# Mutations in a minibinder against a Valvatida F5/8 type C domain-containing protein

The target was an F5/8 type C domain-containing protein from the sea star order Valvatida, possibly represented here by a single domain.

Target sequence: MLHFRLFFDLLLTAECCSPEPLGMEDMTIADGQIRASSSTANAPAIEARLNNINGKWNPKSTDANPWIEVDLEKSTVVYGIITQGGLIDWYVKKYTVAYQKQPSTVYDHVSDGNGDIKVFVANTNIHTPVTNLFDESVAVMVVRIEPTSWSGGVGLRLELLGCRRH

Starting 80-residue binder: QKSLEEKYEEAYSPEKTKKRVEKLENQVRKELDEANAKVLLGPFEAFKKVKPFMSPEEIYIFVELMKLAIDFLIEEKEAQ

This is the structural model for those sequences.
């Protein structure tokens, strides 16, 4: 009885929490939830929404450690990220993902299967979205994308994939 | 799902293009020094003359290149 109930609960939880867009593209994530280490005047963090045809995020050229993050405002299960390039020949080629489980200054990183920081292979052009799923989903308050290599400069649009809770 | 061409047509309709260009021209006049503003306002004047012959994608490219140039010049000014 009890072990079958636990088994059913696990199955139902897995089936009920399918990855879905969290709302970069459809504006469910509000502008005030999006922050970056820096932004140029015409490429602010709030324009980094997937499929935005006339906007993107560019950090300042002097930013040695660029990042963009989304404050989800409550614990949300995040399964992955969709990225697009930014503008003419500028796109992120690789990135890492950091996160906060609670409002704090300490960030953890999404790991690979060996416990090392996962380096995601991102875009190869400015238009085509690339989906990266985490090896394990994370329940987090804040998700931060950290570009580590790029073509031209850092240009980025994104969507988060996760499980919305009511 | 819309094609890339359809997305450019929607984003760069005549009315939306006028708004975007006016916003950037105003930014140039407000935020750049006179010498740099003069360098960038010329291309905007040329654009207005040739716009009727440009595709939505070509208009997109012009707008994005102007944003890049403006941002570069703002950053140079901030570094001074």

The site lay mostly in target loops, combining hydrophobic I53 and I88, polar T40, N42 and N54, and cationic K56 and K60. All structures and changes in binding were predicted rather than measured. Each mutant was built on, and compared with, the best design so far, termed the incumbent. Mutations always refer to the binder.

## K7R

The K7R mutant was predicted to bind more favorably than the starting design and became the incumbent. In helix 1, lysine had rested against target I53, whereas arginine hydrogen-bonded to the backbone of target N51. Its longer reach and additional donors may explain the gain. Binder Y60 and D71 also picked up contacts with target L87 and A41, respectively.

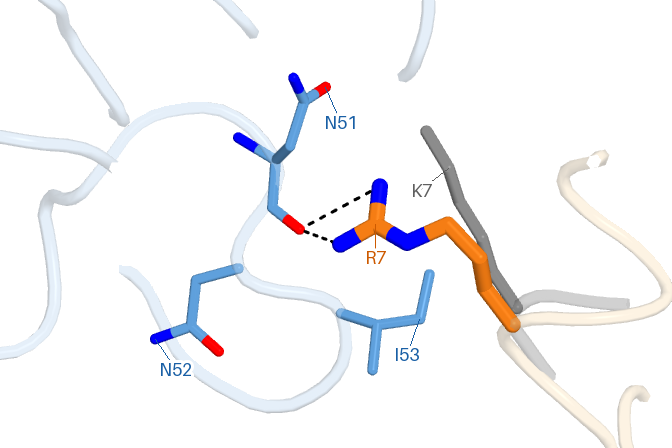
K7R near target N51, N52 and I53, with the old side chain gray, the new one orange and target residues blue. These views use one predicted model apiece and draw its polar contacts as dashes; the text goes by what most predictions agree on, which may be fewer bonds.

## I61Y

The I61Y mutant's predicted grip was about the same as the incumbent's, and it was not retained. Both isoleucine and tyrosine lay against target I88 from helix 4, so the ring apparently added little.

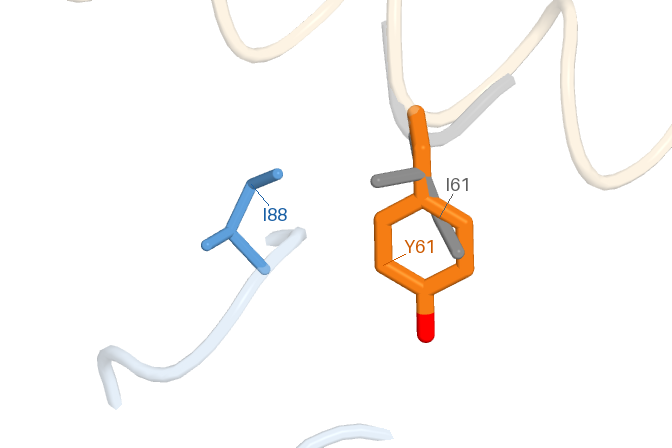
I61Y beside target I88.

## A11D and R20K

Combining A11D and R20K gave a binder modelled as roughly as tight as the incumbent, which stayed. Alanine in helix 1 had grazed target I53 and N54; aspartate packed against both and hydrogen-bonded to N54. In helix 2, lysine replaced arginine's packing on N54 with a hydrogen bond. The cost of desolvating charged groups may have offset these bonds.

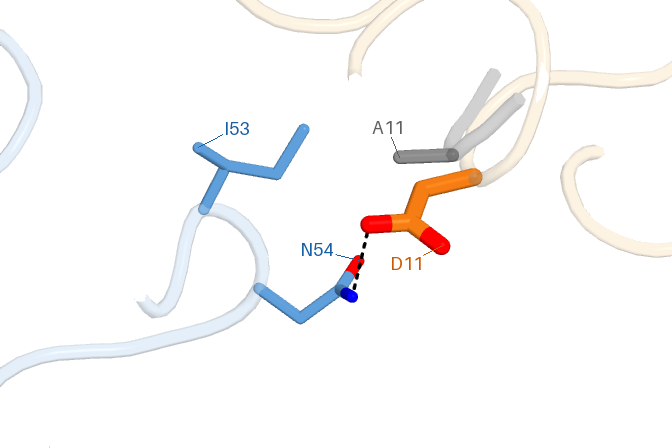
A11D beside target I53 and N54.

## R20Y and E75Y

With R20Y and E75Y, predicted binding fell far short of the incumbent's. Binder Y20 hydrogen-bonded to target N54. In helix 4, Y75 gained contacts with target T40 and A41 but lost glutamate's hydrogen bonds to target S61. Removing a negative charge beside target K60 plausibly hurt, although neither mutation was isolated.

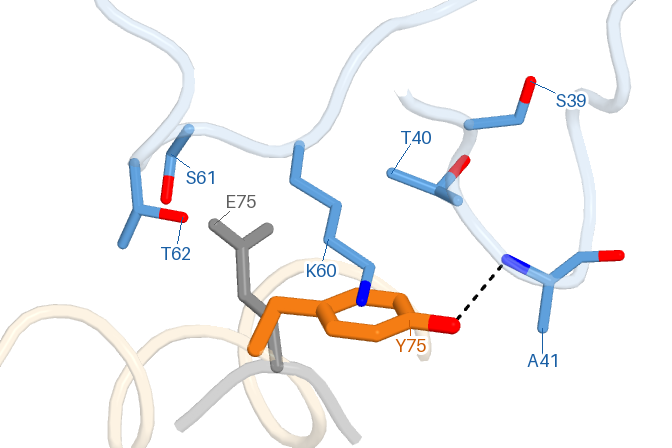
E75Y among target S39, T40, A41, K60, S61 and T62.

## P43I

The P43I mutant was computed to bind less favorably than the incumbent. Neither residue at this helix 3 position touched the target consistently. Binder L4 lost target H127 and binder D71 lost target A41, but direct contacts did not explain the result.

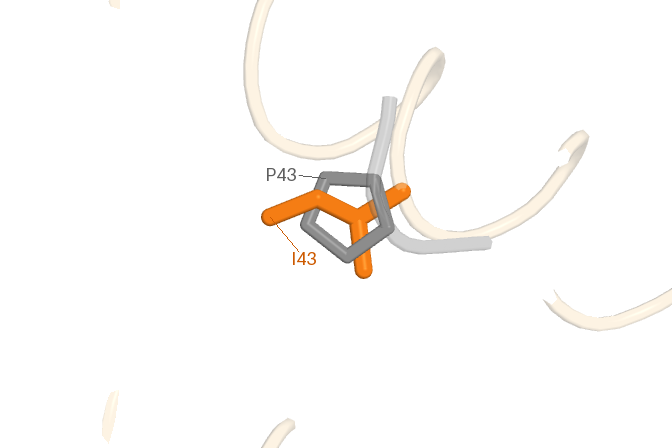
P43I, with no target residue close enough to draw.

## L68A and E78S

With L68A and E78S, the computed grip was far looser than before. Both helix 4 side chains lost their partners: leucine had leaned on target W90, and glutamate had formed a salt bridge with target K60. The replacements were probably too short, and serine also lacked the charge.

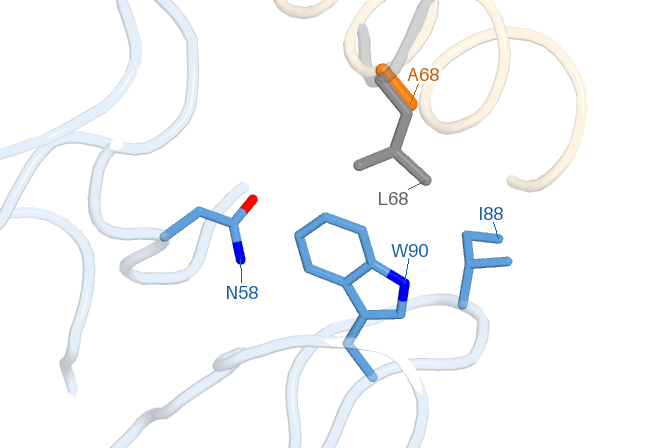
L68A near target N58, I88 and W90.

## Y8K and D71N

Y8K with D71N produced a far weaker predicted binder, for which no reliable pose emerged. In helix 1, binder Y8 had covered target I53, while D71 in helix 4 had hydrogen-bonded to target T40 and N42. A charge beside a hydrophobic residue, or an amide replacing a carboxylate acceptor, could have been responsible.

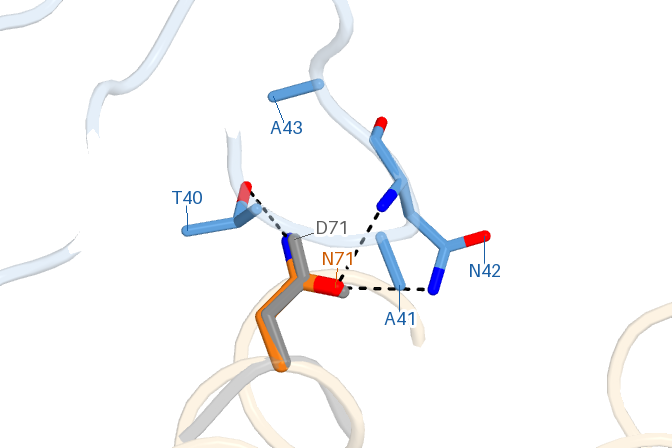
D71N near target T40, A41, N42 and A43.

## L68F and E78Y

Given L68F and E78Y, the mutant was expected to trail the incumbent by a wide margin. Its placement on the target was uncertain. Phenylalanine may have fitted poorly beside target W90, and tyrosine could not supply a salt bridge to target K60.

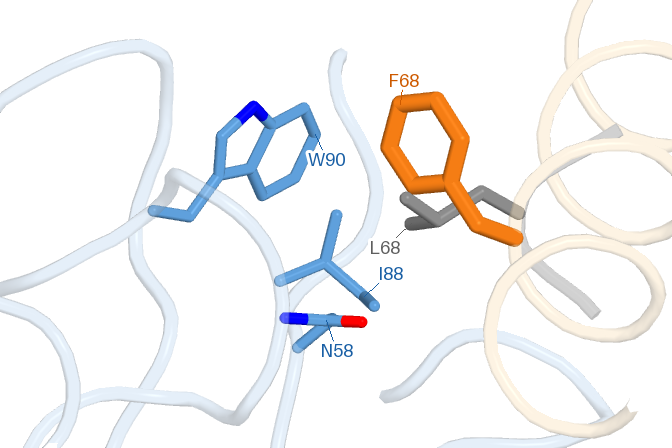
L68F near target N58, I88 and W90.

## I70V and E78N

The I70V and E78N mutant was predicted to bind much less favorably than the incumbent. In helix 4, valine only brushed target N42, as isoleucine had. Asparagine lost the salt bridge to target K60, and binder E75 lost its bond to the target S61 backbone. E78N seemed the likelier cause, though it was not tested alone.

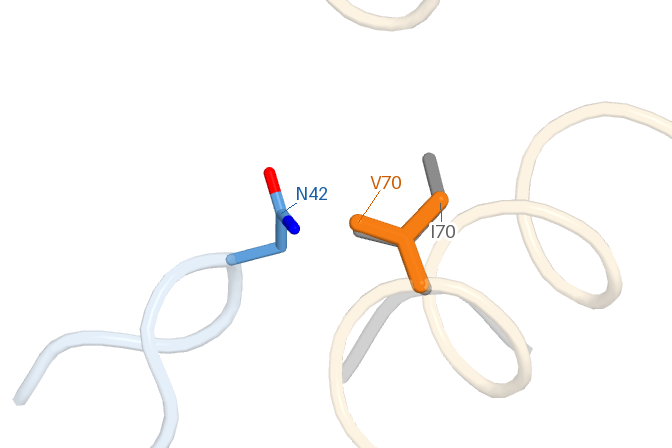
I70V beside target N42.

## R7S and D71Y

The predicted hold of the R7S and D71Y mutant was far weaker, and its pose could not be assigned with confidence. Serine was probably too short to reach the target N51 backbone, and tyrosine too bulky to reproduce aspartate's bonds to target T40 and N42.

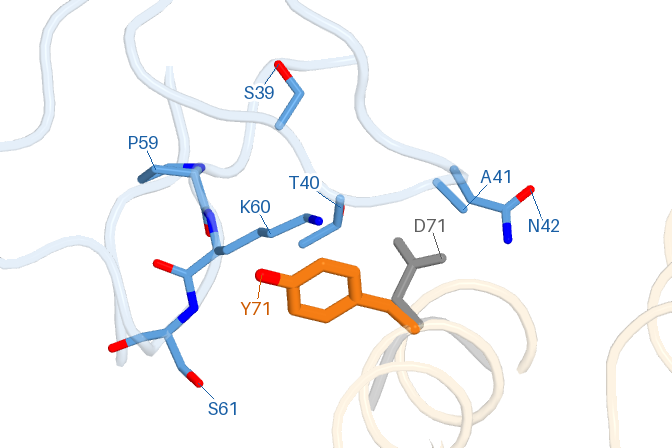
D71Y, laid onto the earlier design's pose, near target T40, A41, N42 and K60.

## E64W and E75Y

Pairing E64W with E75Y yielded a much looser binder in the model, without a dependable pose. In helix 4, binder E64 had paired with target K56 and touched target L87 and I88. Tryptophan may have crowded that space, while tyrosine again removed the carboxylate that had bonded to target S61.

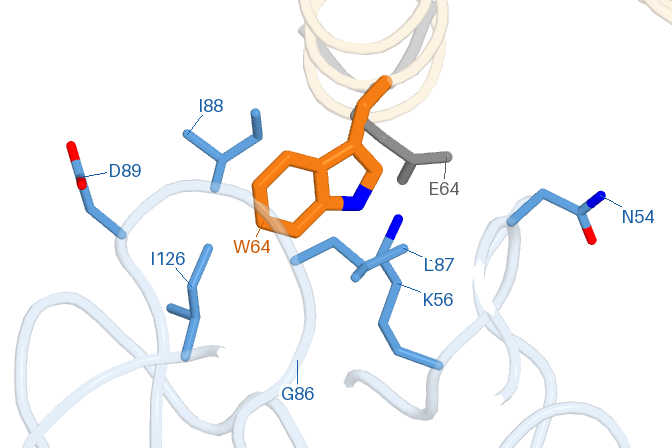
E64W, laid onto the earlier design's pose, near target N54, K56, L87 and I88.

## R7Y and L68N

With R7Y and L68N, the mutant was predicted to fall short of the incumbent. Tyrosine exchanged the bond to target N51 for packing on target I53, which binder Y8 no longer touched. Asparagine gave up target W90 and hydrogen-bonded to target K56. The new contacts apparently did not repay those lost.

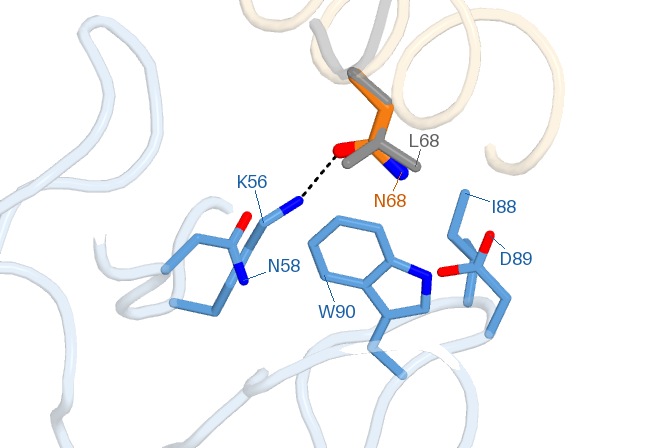
L68N near target K56, N58, I88, D89 and W90.

## E64Q and K67M

The E64Q and K67M mutant was computed to bind more favorably than the incumbent and took its place. Glutamine traded the target K56 salt bridge for a hydrogen bond to the target N54 backbone, keeping its contacts with L87 and I88. One turn along helix 4, methionine lost lysine's bond to that backbone but still packed against target N42. Binder Y12 and R20 gained bonds to the target I53 and N54 backbones, respectively.

Binder K67 had sat near target K56 in the starting design, so neutralizing both positions may have relieved repulsion and eased burial. Their separate contributions were unresolved.

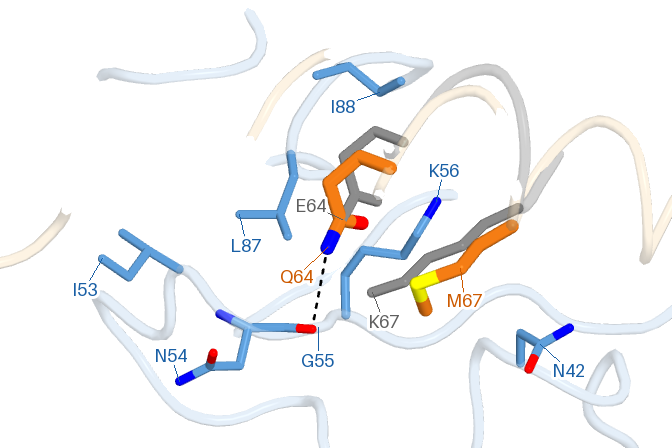
E64Q and K67M near target N42, N54, K56, L87 and I88.

## R20Q and Y60W

The R20Q and Y60W mutant's modelled grip was looser than the new incumbent's. Glutamine lost arginine's hydrogen bonds to target N54, perhaps for lack of reach. In helix 4, tryptophan still packed against target L87 and I88, but its backbone partner switched from target L87 to I53. Binder Y12 and Q64 also lost their bonds to the target backbone, suggesting a disturbed network.

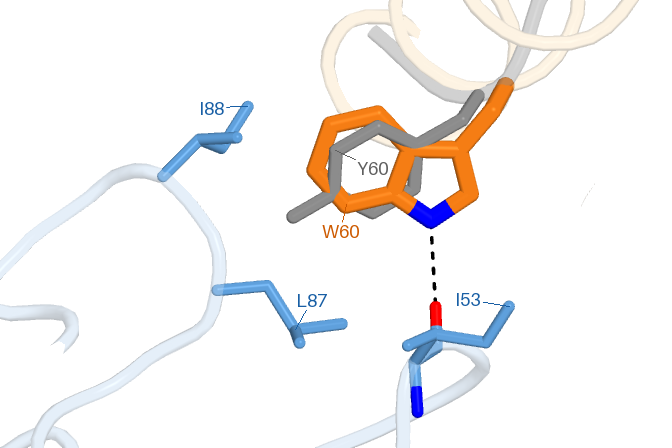
Y60W near target I53, L87 and I88.

## Y8I and I61Y

Y8I with I61Y gave a tighter predicted binder, which replaced the incumbent. Isoleucine kept the contact with target I53, and tyrosine reached target I88, which binder I61 had no longer touched steadily. Binder R7 exchanged its target N51 hydrogen bond for a salt bridge with target E25, and binder L4 regained target H127, although binder Q64 lost its bond to target N54.

The smaller residue at position 8 may have let helix 1 settle differently. I61Y had been neutral alone, but on an earlier background, so neither mutation could take sole credit.

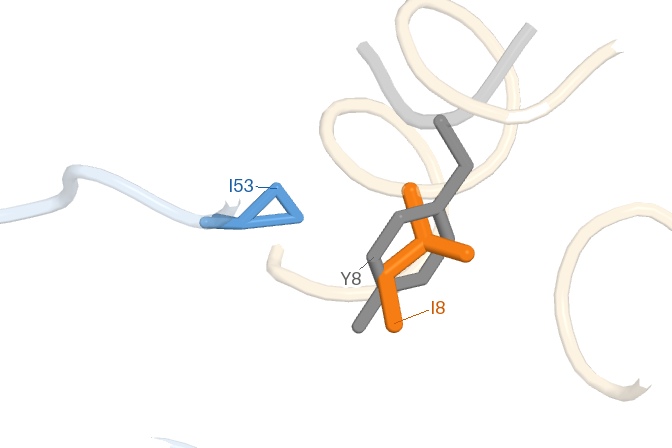
Y8I beside target I53.

## R7F and I8Y

Given R7F and I8Y, binding was expected to drop far below the incumbent's. Phenylalanine touched target I53 and H127 but lost the salt bridge to target E25. Tyrosine left I53 and only skimmed H127, while binder Y60 and L68 lost target I88. The adjacent rings may have displaced the binder.

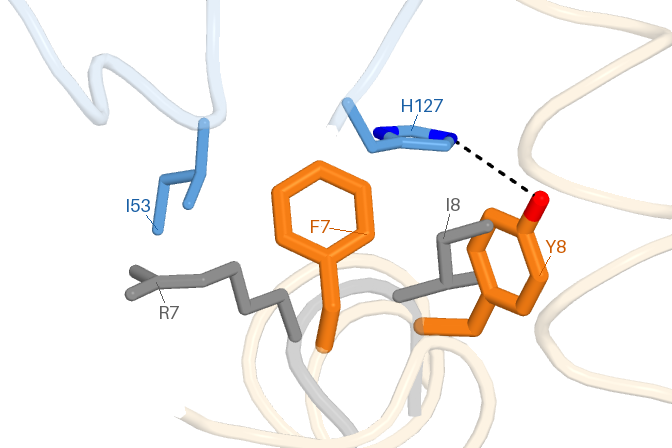
R7F and I8Y near target I53 and H127, with the old binder laid onto the new pose.

## What the predictions favor

The best design carried K7R, Y8I, I61Y, E64Q and K67M. It was predicted to bind far better than the starting design, with a confidently modelled interface.

Final sequence: QKSLEERIEEAYSPEKTKKRVEKLENQVRKELDEANAKVLLGPFEAFKKVKPFMSPEEIYYFVQLMMLAIDFLIEEKEAQ

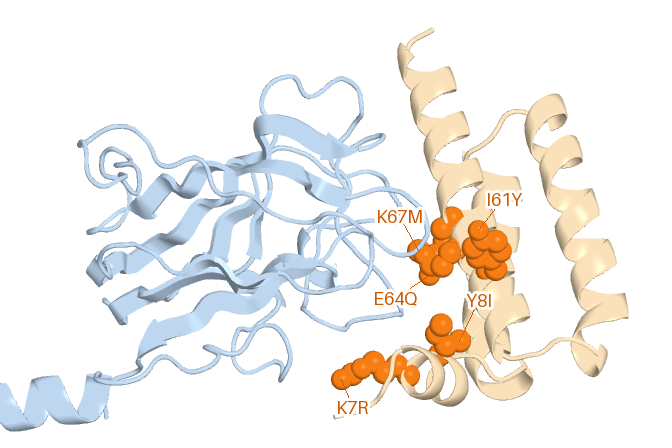
The final complex, with the target pale blue, the binder pale orange and side chains differing from the start as orange spheres.

Along helix 4, the predictions favored keeping binder D71 against target T40 and N42, E75 by target K60 and S61, and E78 paired with target K60. Every mutant replacing one of these acids was predicted to fare far worse, though each carried a second mutation. Around target L87 and I88, the predictions favored binder Y60, Y61, Q64 and L68, with neutral M67 against target N42.

Elsewhere, the models favored arginine at binder position 7 for target E25 and N51, isoleucine at 8 for target I53, and a long hydrogen-bond donor at 20 for target N54. They argued against replacing P43 with isoleucine and, within paired mutations, against shortening L68 or introducing aromatic rings at binder positions 7, 64, 68, 71, 75 and 78.